The target was a single-stranded DNA-binding protein, or possibly one domain of it, from the Cyanobacteriota/Melainabacteria group. The binder was a 122-residue nanobody.

Target sequence: MSSNNQIVLIGRIGNEVNETLRYVNGTAVSEVSLAVNRPGRNRDGERITDWVRCEFWDRQAEVLSQYAQKGGLISVAGALRIDSWEKDGQRRQKVFVRAHHFEFLGARQRHEEAAPAEAAA

Starting nanobody: QVQLQESGGGLVQPGGSLTLSCAASGYKIGRFFSGWFRQAPGKENEGVAAILSHPDRTTYADSVKGRFTISRDNAKDTVYLRMNSLKPEDTAIYYCASYEVRSGSYEFYDYWGQGTQVTVSS

Here is the predicted structure of the unmutated complex.
Amino acid sequence: MSSNNQIVLIGRIGNEVNETLRYVNGTAVSEVSLAVNRPGRNRDGERITDWVRCEFWDRQAEVLSQYAQKGGLISVAGALRIDSWEKDGQRRQKVFVRAHHFEFLGARQRHEEAAPAEAAA
Amino acid sequence: QVQLQESGGGLVQPGGSLTLSCAASGYKIGRFFSGWFRQAPGKENEGVAAILSHPDRTTYADSVKGRFTISRDNAKDTVYLRMNSLKPEDTAIYYCASYEVRSGSYEFYDYWGQGTQVTVSS
């Protein structure tokens, strides 16, 4: 990349991605709310999760809208974007990752891992 | 081998209607993304309508919402685009496309038809 703006994340899909597919000037757009866990726990013993908004465009948006599953594990690579505008006299801001790459990681959690191994024989 | 074939294009007057068909062979269309795209002379390809599966969901570009309807017949492996209230701005080559993901990995295959011309003359 020609800049220092690069983000790589692994996390779980927290939304129904199929519901986010839209066409903006003929280009597909979809959104993933990605749950990214921090290592460790807070002082109350609770897991710390960062919710990262990721935006996908074109073919990747269409593929994700069809195939992404809530709770599924994916990796995302992209750039941090901050959009700002005014609404009703107030400054508004959207912070998100403009993604250029993703991979399905197969959601290989213990329960899914056991099921496919038995079914495949 | 997988093939998509569009049909149903033609010349129509403004306000008229056409229904496009996209017949798939070599795979079952109902498990995959299906969409209609169009390219007008001198313009980039643009998405028009999409139909998702599991669960079924349709979405449309704002320029065609309320006028176009995408549908799918899984028994015939065919996707349709019913176009009503056609405008000269709808003149384009229309393509259907489908994306297949195998093995649950990031490997996916794009299938595109050859296109069918729709001309709306004023």
């Amino acid at each position: 990349m020609s800049s220092n703006n690069q983000i790589v994340l692994i996390g779980r899909i927290g939304n129904e991605v199929n519901e986010t597919l839209r066409y903006v000037n003929g280009t597909a757009v979809s959104e993933v709310s990605l749950a990214v866990n921090r290592p460790g726990r807070n002082r109350d013993g609770e897991r710390i999760t960062d919710w990262v908004r990721c935006e996908f465009w074109d073919r990747q948006a269409e593929v994700l809208s069809q195939y992404a599953q809530k709770g599924g594990l994916i990796s995302v690579a992209g750039a941090l974007r901050i959009d700002s505008w005014e609404k009703d006299g107030q400054r508004r801001q959207k912070v998100f990752v403009r993604a250029h790459h993703f991979e399905f990681l197969g959601a290989r959690q213990r329960h899914e891992e056991a099921a496919p191994a038995e079914a495949a024989a | 081998q997988v093939q998509l074939q569009e049909s149903g294009g033609g010349l129509v007057q403004p306000g008229g209607s056409l229904t496009l068909s996209c017949a798939a062979s070599g795979y079952k269309i109902g498990r995959f993304f299906s969409g209609w795209f169009r390219q007008a002379p001198g313009k980039e390809n643009e998405g028009v309508a999409a139909i998702l599966s599991h669960p079924d969901r349709t979405t449309y570009a704002d320029s065609v919402k309320g006028r176009f309807t995408i549908s799918r017949d899984n028994a015939k492996d065919t996707v349709y685009l019913r176009m009503n209230s056609l405008k000269p701005e709808d003149t384009a080559i229309y393509y259907c496309a489908s994306y297949e993901v195998r093995s649950g990995s990031y490997e996916f295959y794009d299938y595109w038809g050859q296109g069918t011309q729709v001309t709306v003359s004023s």

The site comprised a target helix spanning Arg59 to Tyr67, the stretch from Asn18 to Gly26, and a strand around Glu103. Numbering is sequential along each chain and follows no antibody scheme. All structures and effects on binding were computed, and none was tested experimentally. Each variant was built on and compared with the working design, the best sequence up to that point.

## Variant 1

According to the structural model, Arg31→Lys in CDR1 with Phe108→Trp in CDR3 left binding about the same. Arg31 had only grazed the target, whereas the Lys31 backbone hydrogen-bonded to target Gln66. The larger ring at 108 stayed against target Val63 but traded Arg59 for Gln60 and Phe102. Neither swap was kept.

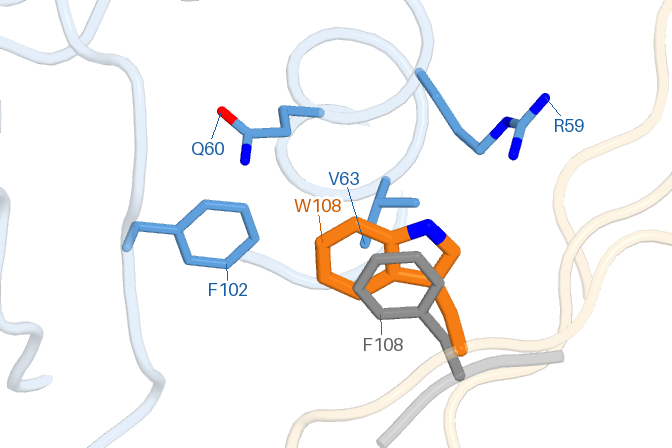
Phe108→Trp, with the old side chain in gray, the new one in orange, and target Arg59, Gln60, Val63 and Phe102 in blue. Dashes in these pictures mark polar contacts in a single prediction; some don't hold up in repeat predictions, and the text doesn't count them.

## Variant 2

Modelled alone, Arg31→Lys seemingly made no difference to binding and was set aside. The backbone bond to target Gln66 reappeared without evident benefit. This suggested that the tryptophan in the previous variant had also been roughly neutral.

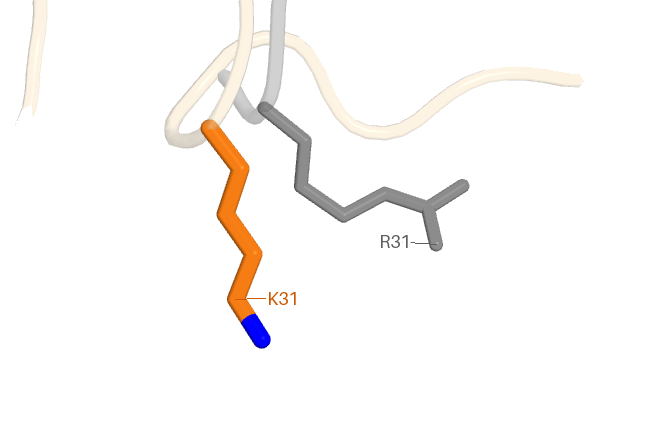
Arg31→Lys, with no target residue near enough to be drawn.

## Variant 3

Carrying Tyr99→Val in CDR3, the binder was predicted to bind far worse than the working design. Tyr99 had lain against target Arg59, Glu62 and Val63, hydrogen-bonding to Glu62 and, through its backbone, to Tyr67. Valine is short and lacks a hydroxyl, and the variant could not be placed reliably on the target. Tyrosine stayed.

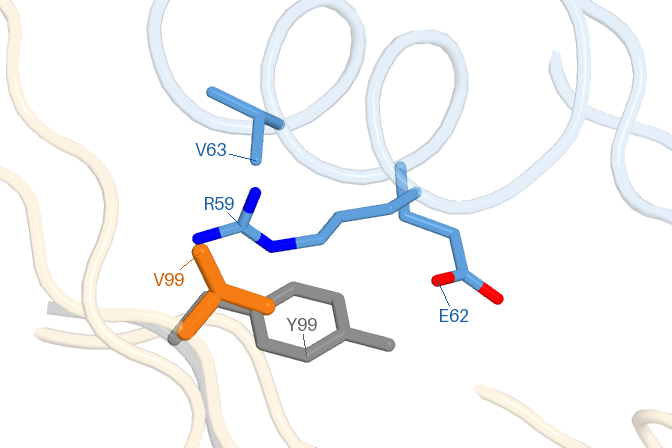
Tyr99→Val laid onto the earlier pose, with target Arg59, Glu62 and Val63.

## Variant 4

After Tyr99→Leu, the binder showed a large loss in predicted affinity, again with no dependable binding geometry, and the swap was dropped. Since a longer aliphatic side chain did not restore binding, the target helix probably favored tyrosine's broad ring, its hydrogen bond to Glu62, or both.

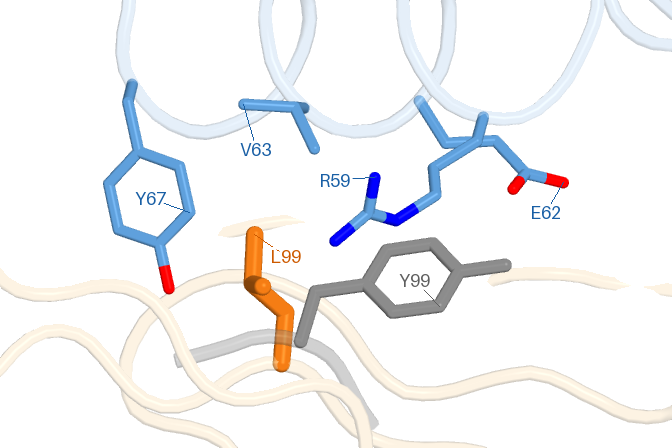
Tyr99→Leu laid onto the earlier pose, with target Arg59, Glu62, Val63 and Tyr67.

## Variant 5

Following Phe32→Tyr in CDR1 and Tyr106→Asn in CDR3, computed binding was enhanced. Tyr32 rested on target Tyr67 as phenylalanine had. Asn106 kept the contact with target Glu103 and added a hydrogen bond to the backbone of target Phe104. A small amide suits exposed strand backbone and may explain the gain, although neither swap was tested alone. Both entered the working design.

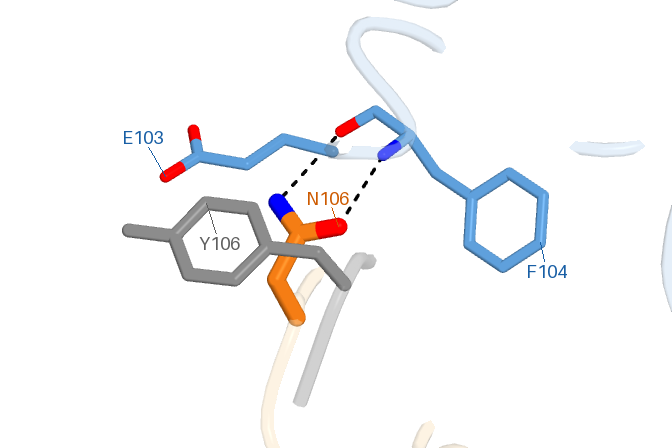
Tyr106→Asn with target Glu103 and Phe104, the old binder laid onto the new pose.

## Variant 6

The binder with Phe33→Val in CDR1 and Tyr111→His in CDR3 was expected to bind far less avidly than the working design. Phe33 had packed against target Glu62 and Gln66, while Tyr111 had no stable target contact. No convincing complex emerged. Removing the ring from the target helix was a plausible cause, but an indirect effect of His111 could not be excluded. Both swaps were discarded.

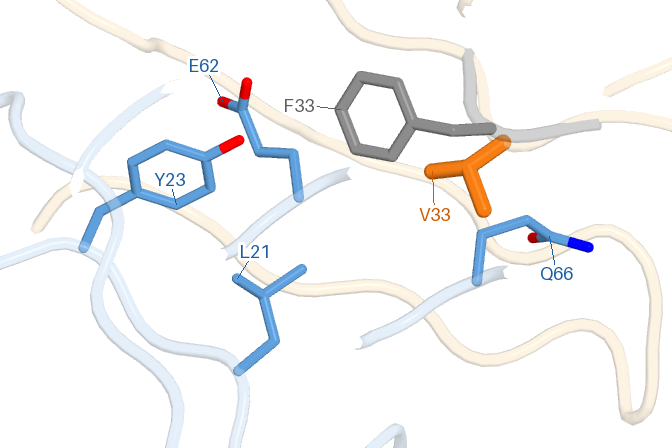
Phe33→Val laid onto the earlier pose, with target Leu21, Tyr23, Glu62 and Gln66.

## Variant 7

According to the model, Gly104→Arg in CDR3 increased binding. Both residues merely brushed target Arg108, and binder Phe108 lost its contact with target Val63, so the contacts did not explain the gain. Replacing a flexible glycine may have restrained the loop. Arg104 joined the working design.

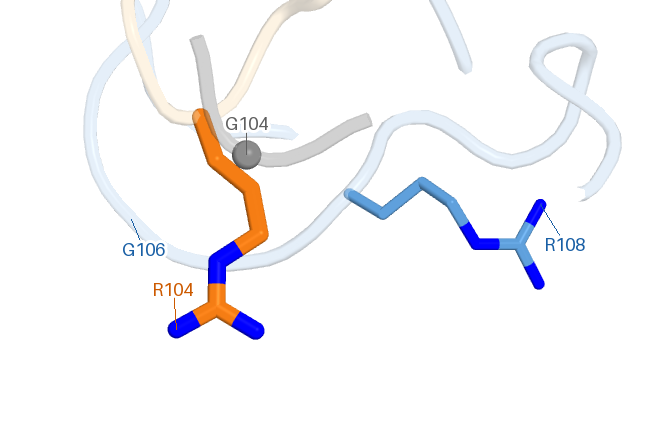
Gly104→Arg near target Gly106 and Arg108.

## Variant 8

The variant with Phe33→Val and Phe108→Ile, modelled with the target, was seemingly a much weaker binder. Val33 still reached target Glu62 and Gln66. Ile108 kept target Arg59 and Phe102 but exchanged Phe104 for Gln60 and Val63. The binder shifted, and although its Arg57 gained packing against target Asn18, its Phe37, Ala50 and Leu52 parted from target Glu62, Tyr23 and Leu21, respectively. One or both rings may have helped seat the wider interface, and both were retained.

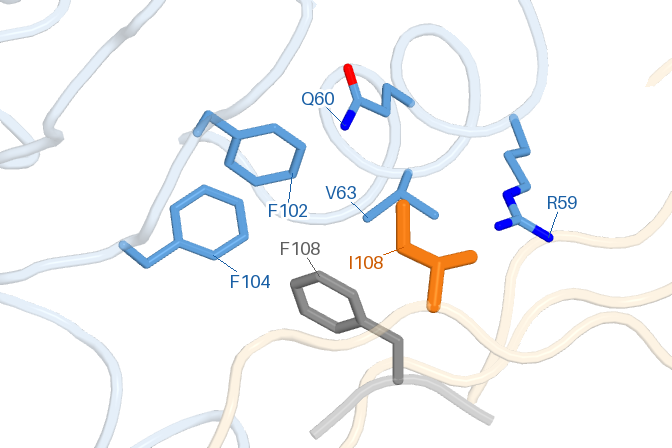
Phe108→Ile with target Arg59, Gln60, Val63, Phe102 and Phe104.

## Variant 9

Carrying Arg102→Leu in CDR3, the binder was predicted to bind worse than the working design. Arg102 had leaned on target Glu118, whereas leucine found no lasting partner, perhaps because a positive side chain better suited that acidic loop. Binder Asn106 also stopped packing against target Phe104. New hydrogen bonds from binder Phe33 and Thr59, and Phe108's return to target Val63, evidently did not compensate. Arginine stayed.

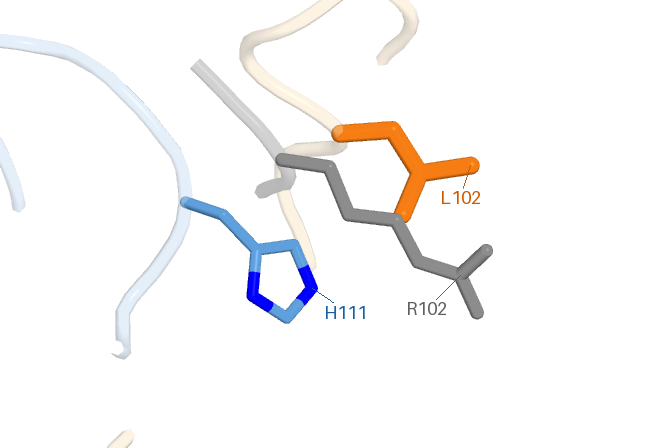
Arg102→Leu near target His111, the old binder laid onto the new pose.

## Variant 10

After Gly26→Tyr in CDR1 and Asn106→Lys in CDR3, the binder's predicted affinity fell sharply. Binder position 26 made no persistent target contact in either form. Lys106 still touched target Phe104 but lost the bond to its backbone and the packing against target Glu103, and the binder moved. This fitted a role for the asparagine amide, though Tyr26 might also have distorted CDR1. Neither swap was kept.

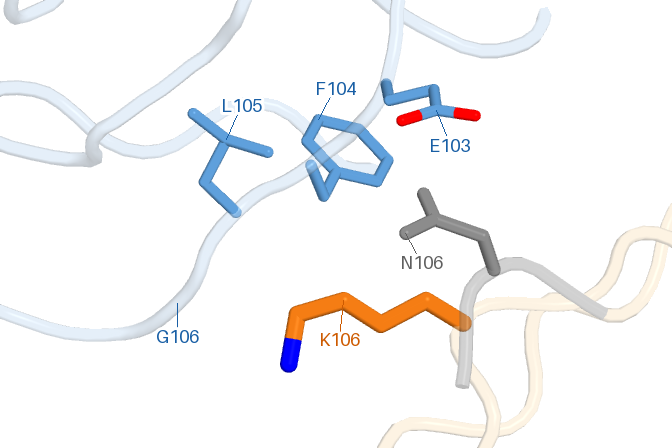
Asn106→Lys with target Glu103, Phe104, Leu105 and Gly106.

## Variant 11

Following Arg57→Trp in CDR2, computed binding was greatly reduced. Arg57 had lain along target Glu19 and hydrogen-bonded to the backbone of target Asn18 and Leu21. A rigid indole probably could not reproduce the reach and multiple donors of arginine. The variant had no reliable placement and was rejected.

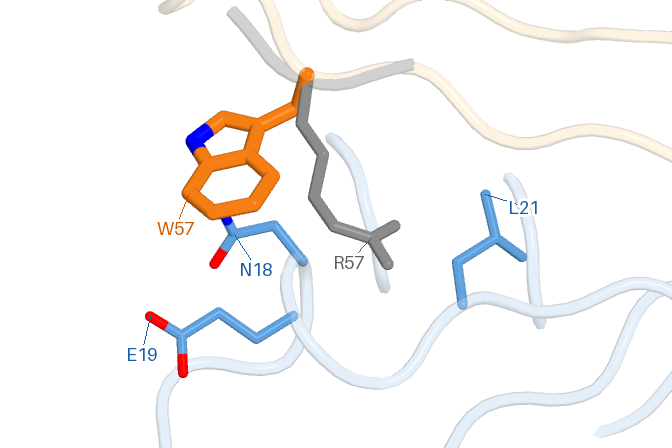
Arg57→Trp laid onto the earlier pose, with target Asn18, Glu19 and Leu21.

## Variant 12

The binder with Phe33→Val and the CDR2 swap Ser53→Arg was expected to bind much less avidly than the working design. Both original residues had engaged target Gln66, Phe33 by packing and Ser53 through backbone and side-chain hydrogen bonds. The model gave no trustworthy complex, possibly owing to the missing ring, crowding by arginine, or both. The pair was dropped.

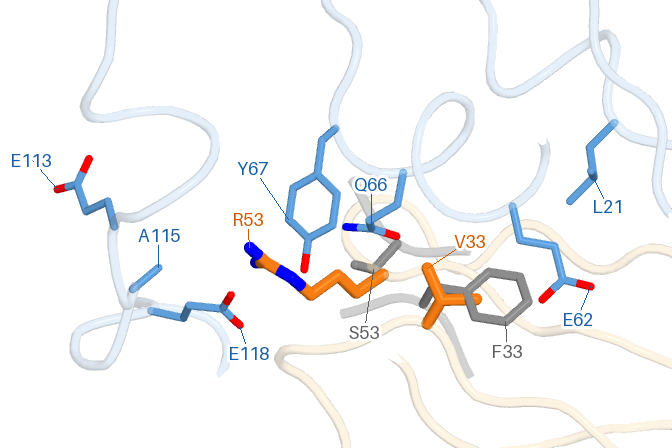
Phe33→Val and Ser53→Arg, with target residues including Leu21, Glu62, Gln66 and Tyr67.

## Variant 13

According to the structural model, His54→Asn in CDR2 left binding essentially unaffected. Histidine had only skimmed target Glu113, and asparagine made no consistent contact, as might be expected at the rim of an interface. The working design was unchanged.

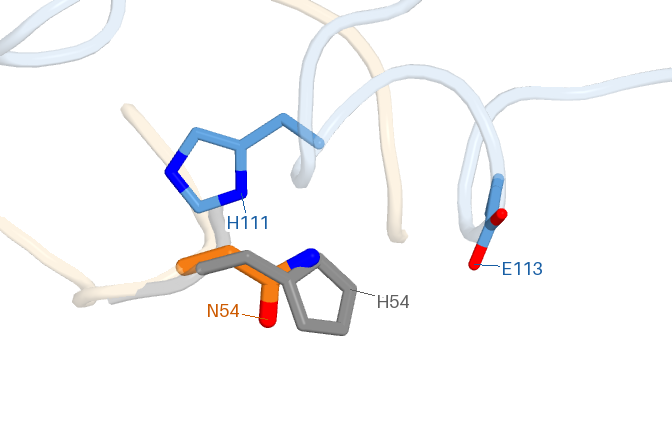
His54→Asn near target His111 and Glu113.

## Variant 14

The modelled variant with Arg57→Met and Phe108→Val was seemingly a far weaker binder and could not be positioned with confidence. Methionine cannot donate arginine's hydrogen bonds to the target backbone, and valine offers less surface than the ring that had met target Arg59, Phe102 and Phe104. Either loss could have mattered, and neither swap was carried forward.

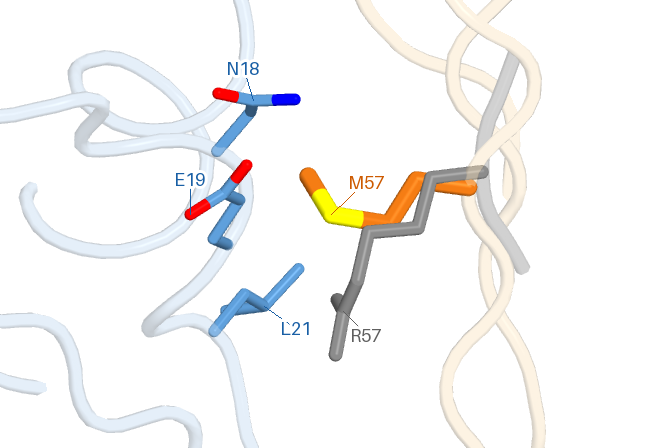
Arg57→Met laid onto the earlier pose, with target Asn18, Glu19 and Leu21.

## Variant 15

Carrying Thr59→Asn in CDR2 and Asp110→Glu in CDR3, the binder was predicted to bind far worse than the working design. Asn59 preserved the packing against target Leu21 and Tyr23 and added a hydrogen bond to the Leu21 backbone. Glu110 kept the salt bridge to target Arg59. Only the packing of binder Asn106 against target Phe104 was lost, so the contacts poorly explained so large a drop. Both swaps were discarded.

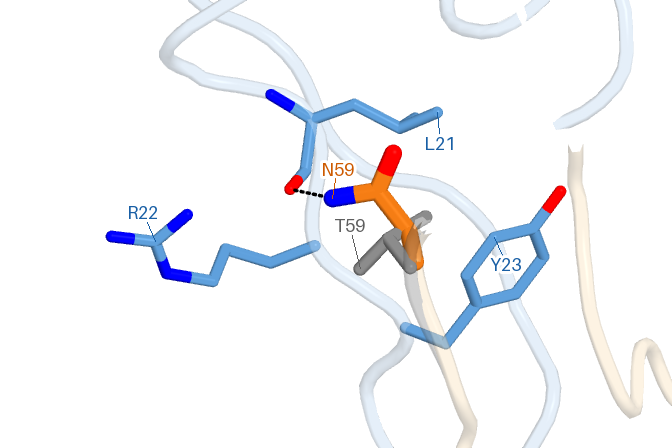
Thr59→Asn with target Leu21, Arg22 and Tyr23.

## Variant 16

After Thr59→Trp, the binder showed a large loss in computed affinity. Compact threonine had fitted against target Leu21 and Tyr23, where an indole was probably too bulky. No credible bound arrangement was found, and threonine was retained.

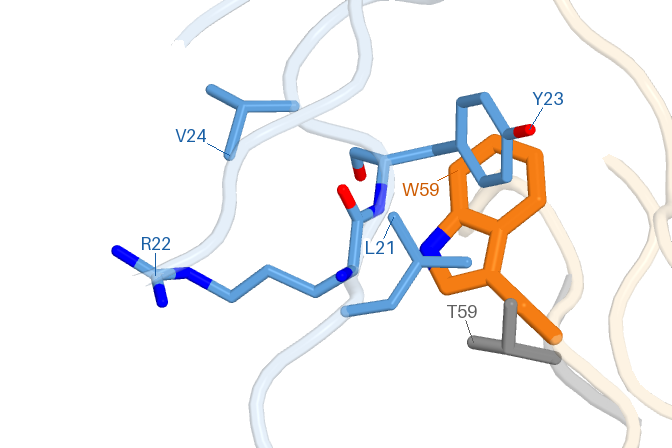
Thr59→Trp laid onto the earlier pose, with target Leu21, Arg22, Tyr23 and Val24.

## The final design and the target's preferences

The best design was variant 7, combining Phe32→Tyr, Tyr106→Asn and Gly104→Arg. It was predicted to bind better than the starting nanobody, and its interface was modelled with moderate confidence.

Final nanobody: QVQLQESGGGLVQPGGSLTLSCAASGYKIGRYFSGWFRQAPGKENEGVAAILSHPDRTTYADSVKGRFTISRDNAKDTVYLRMNSLKPEDTAIYYCASYEVRSRSNEFYDYWGQGTQVTVSS

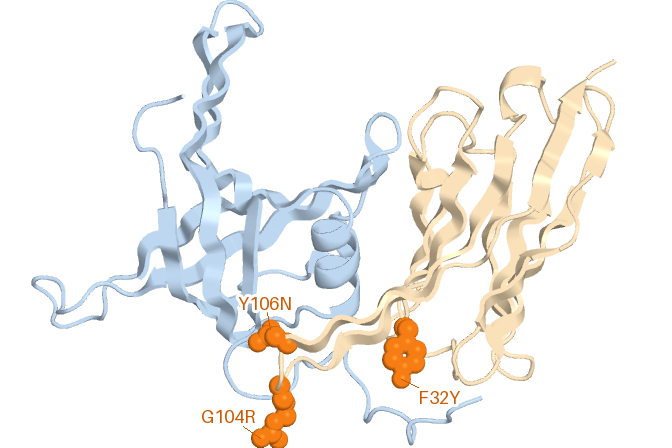
The final complex, with the target in pale blue, the binder in pale orange and side chains that differ from the start as orange spheres.

The predictions favored aromatic side chains against the target helix. The clearest case was binder Tyr99, which combined packing with a hydrogen bond to target Glu62. Rings at binder positions 33 and 108 also appeared preferable, with tryptophan tolerated at 108, although that evidence came from paired swaps. Binder Ser53 and Asp110 supplied polar partners for target Gln66 and Arg59, but neither was varied alone.

On either side of the helix, the models favored hydrogen-bond donors that reached the target backbone, namely binder Arg57 and Asn106, the latter introduced together with Tyr32. They also favored a compact threonine at binder position 59 and arginines at 102 and 104 in CDR3. They argued against aliphatic replacements for the interface rings, tryptophan at 57 or 59, and leucine at 102. Even a conservative-looking pair, Asn59 with Glu110, was best avoided, since it preserved nearly every contact yet sharply lowered predicted binding.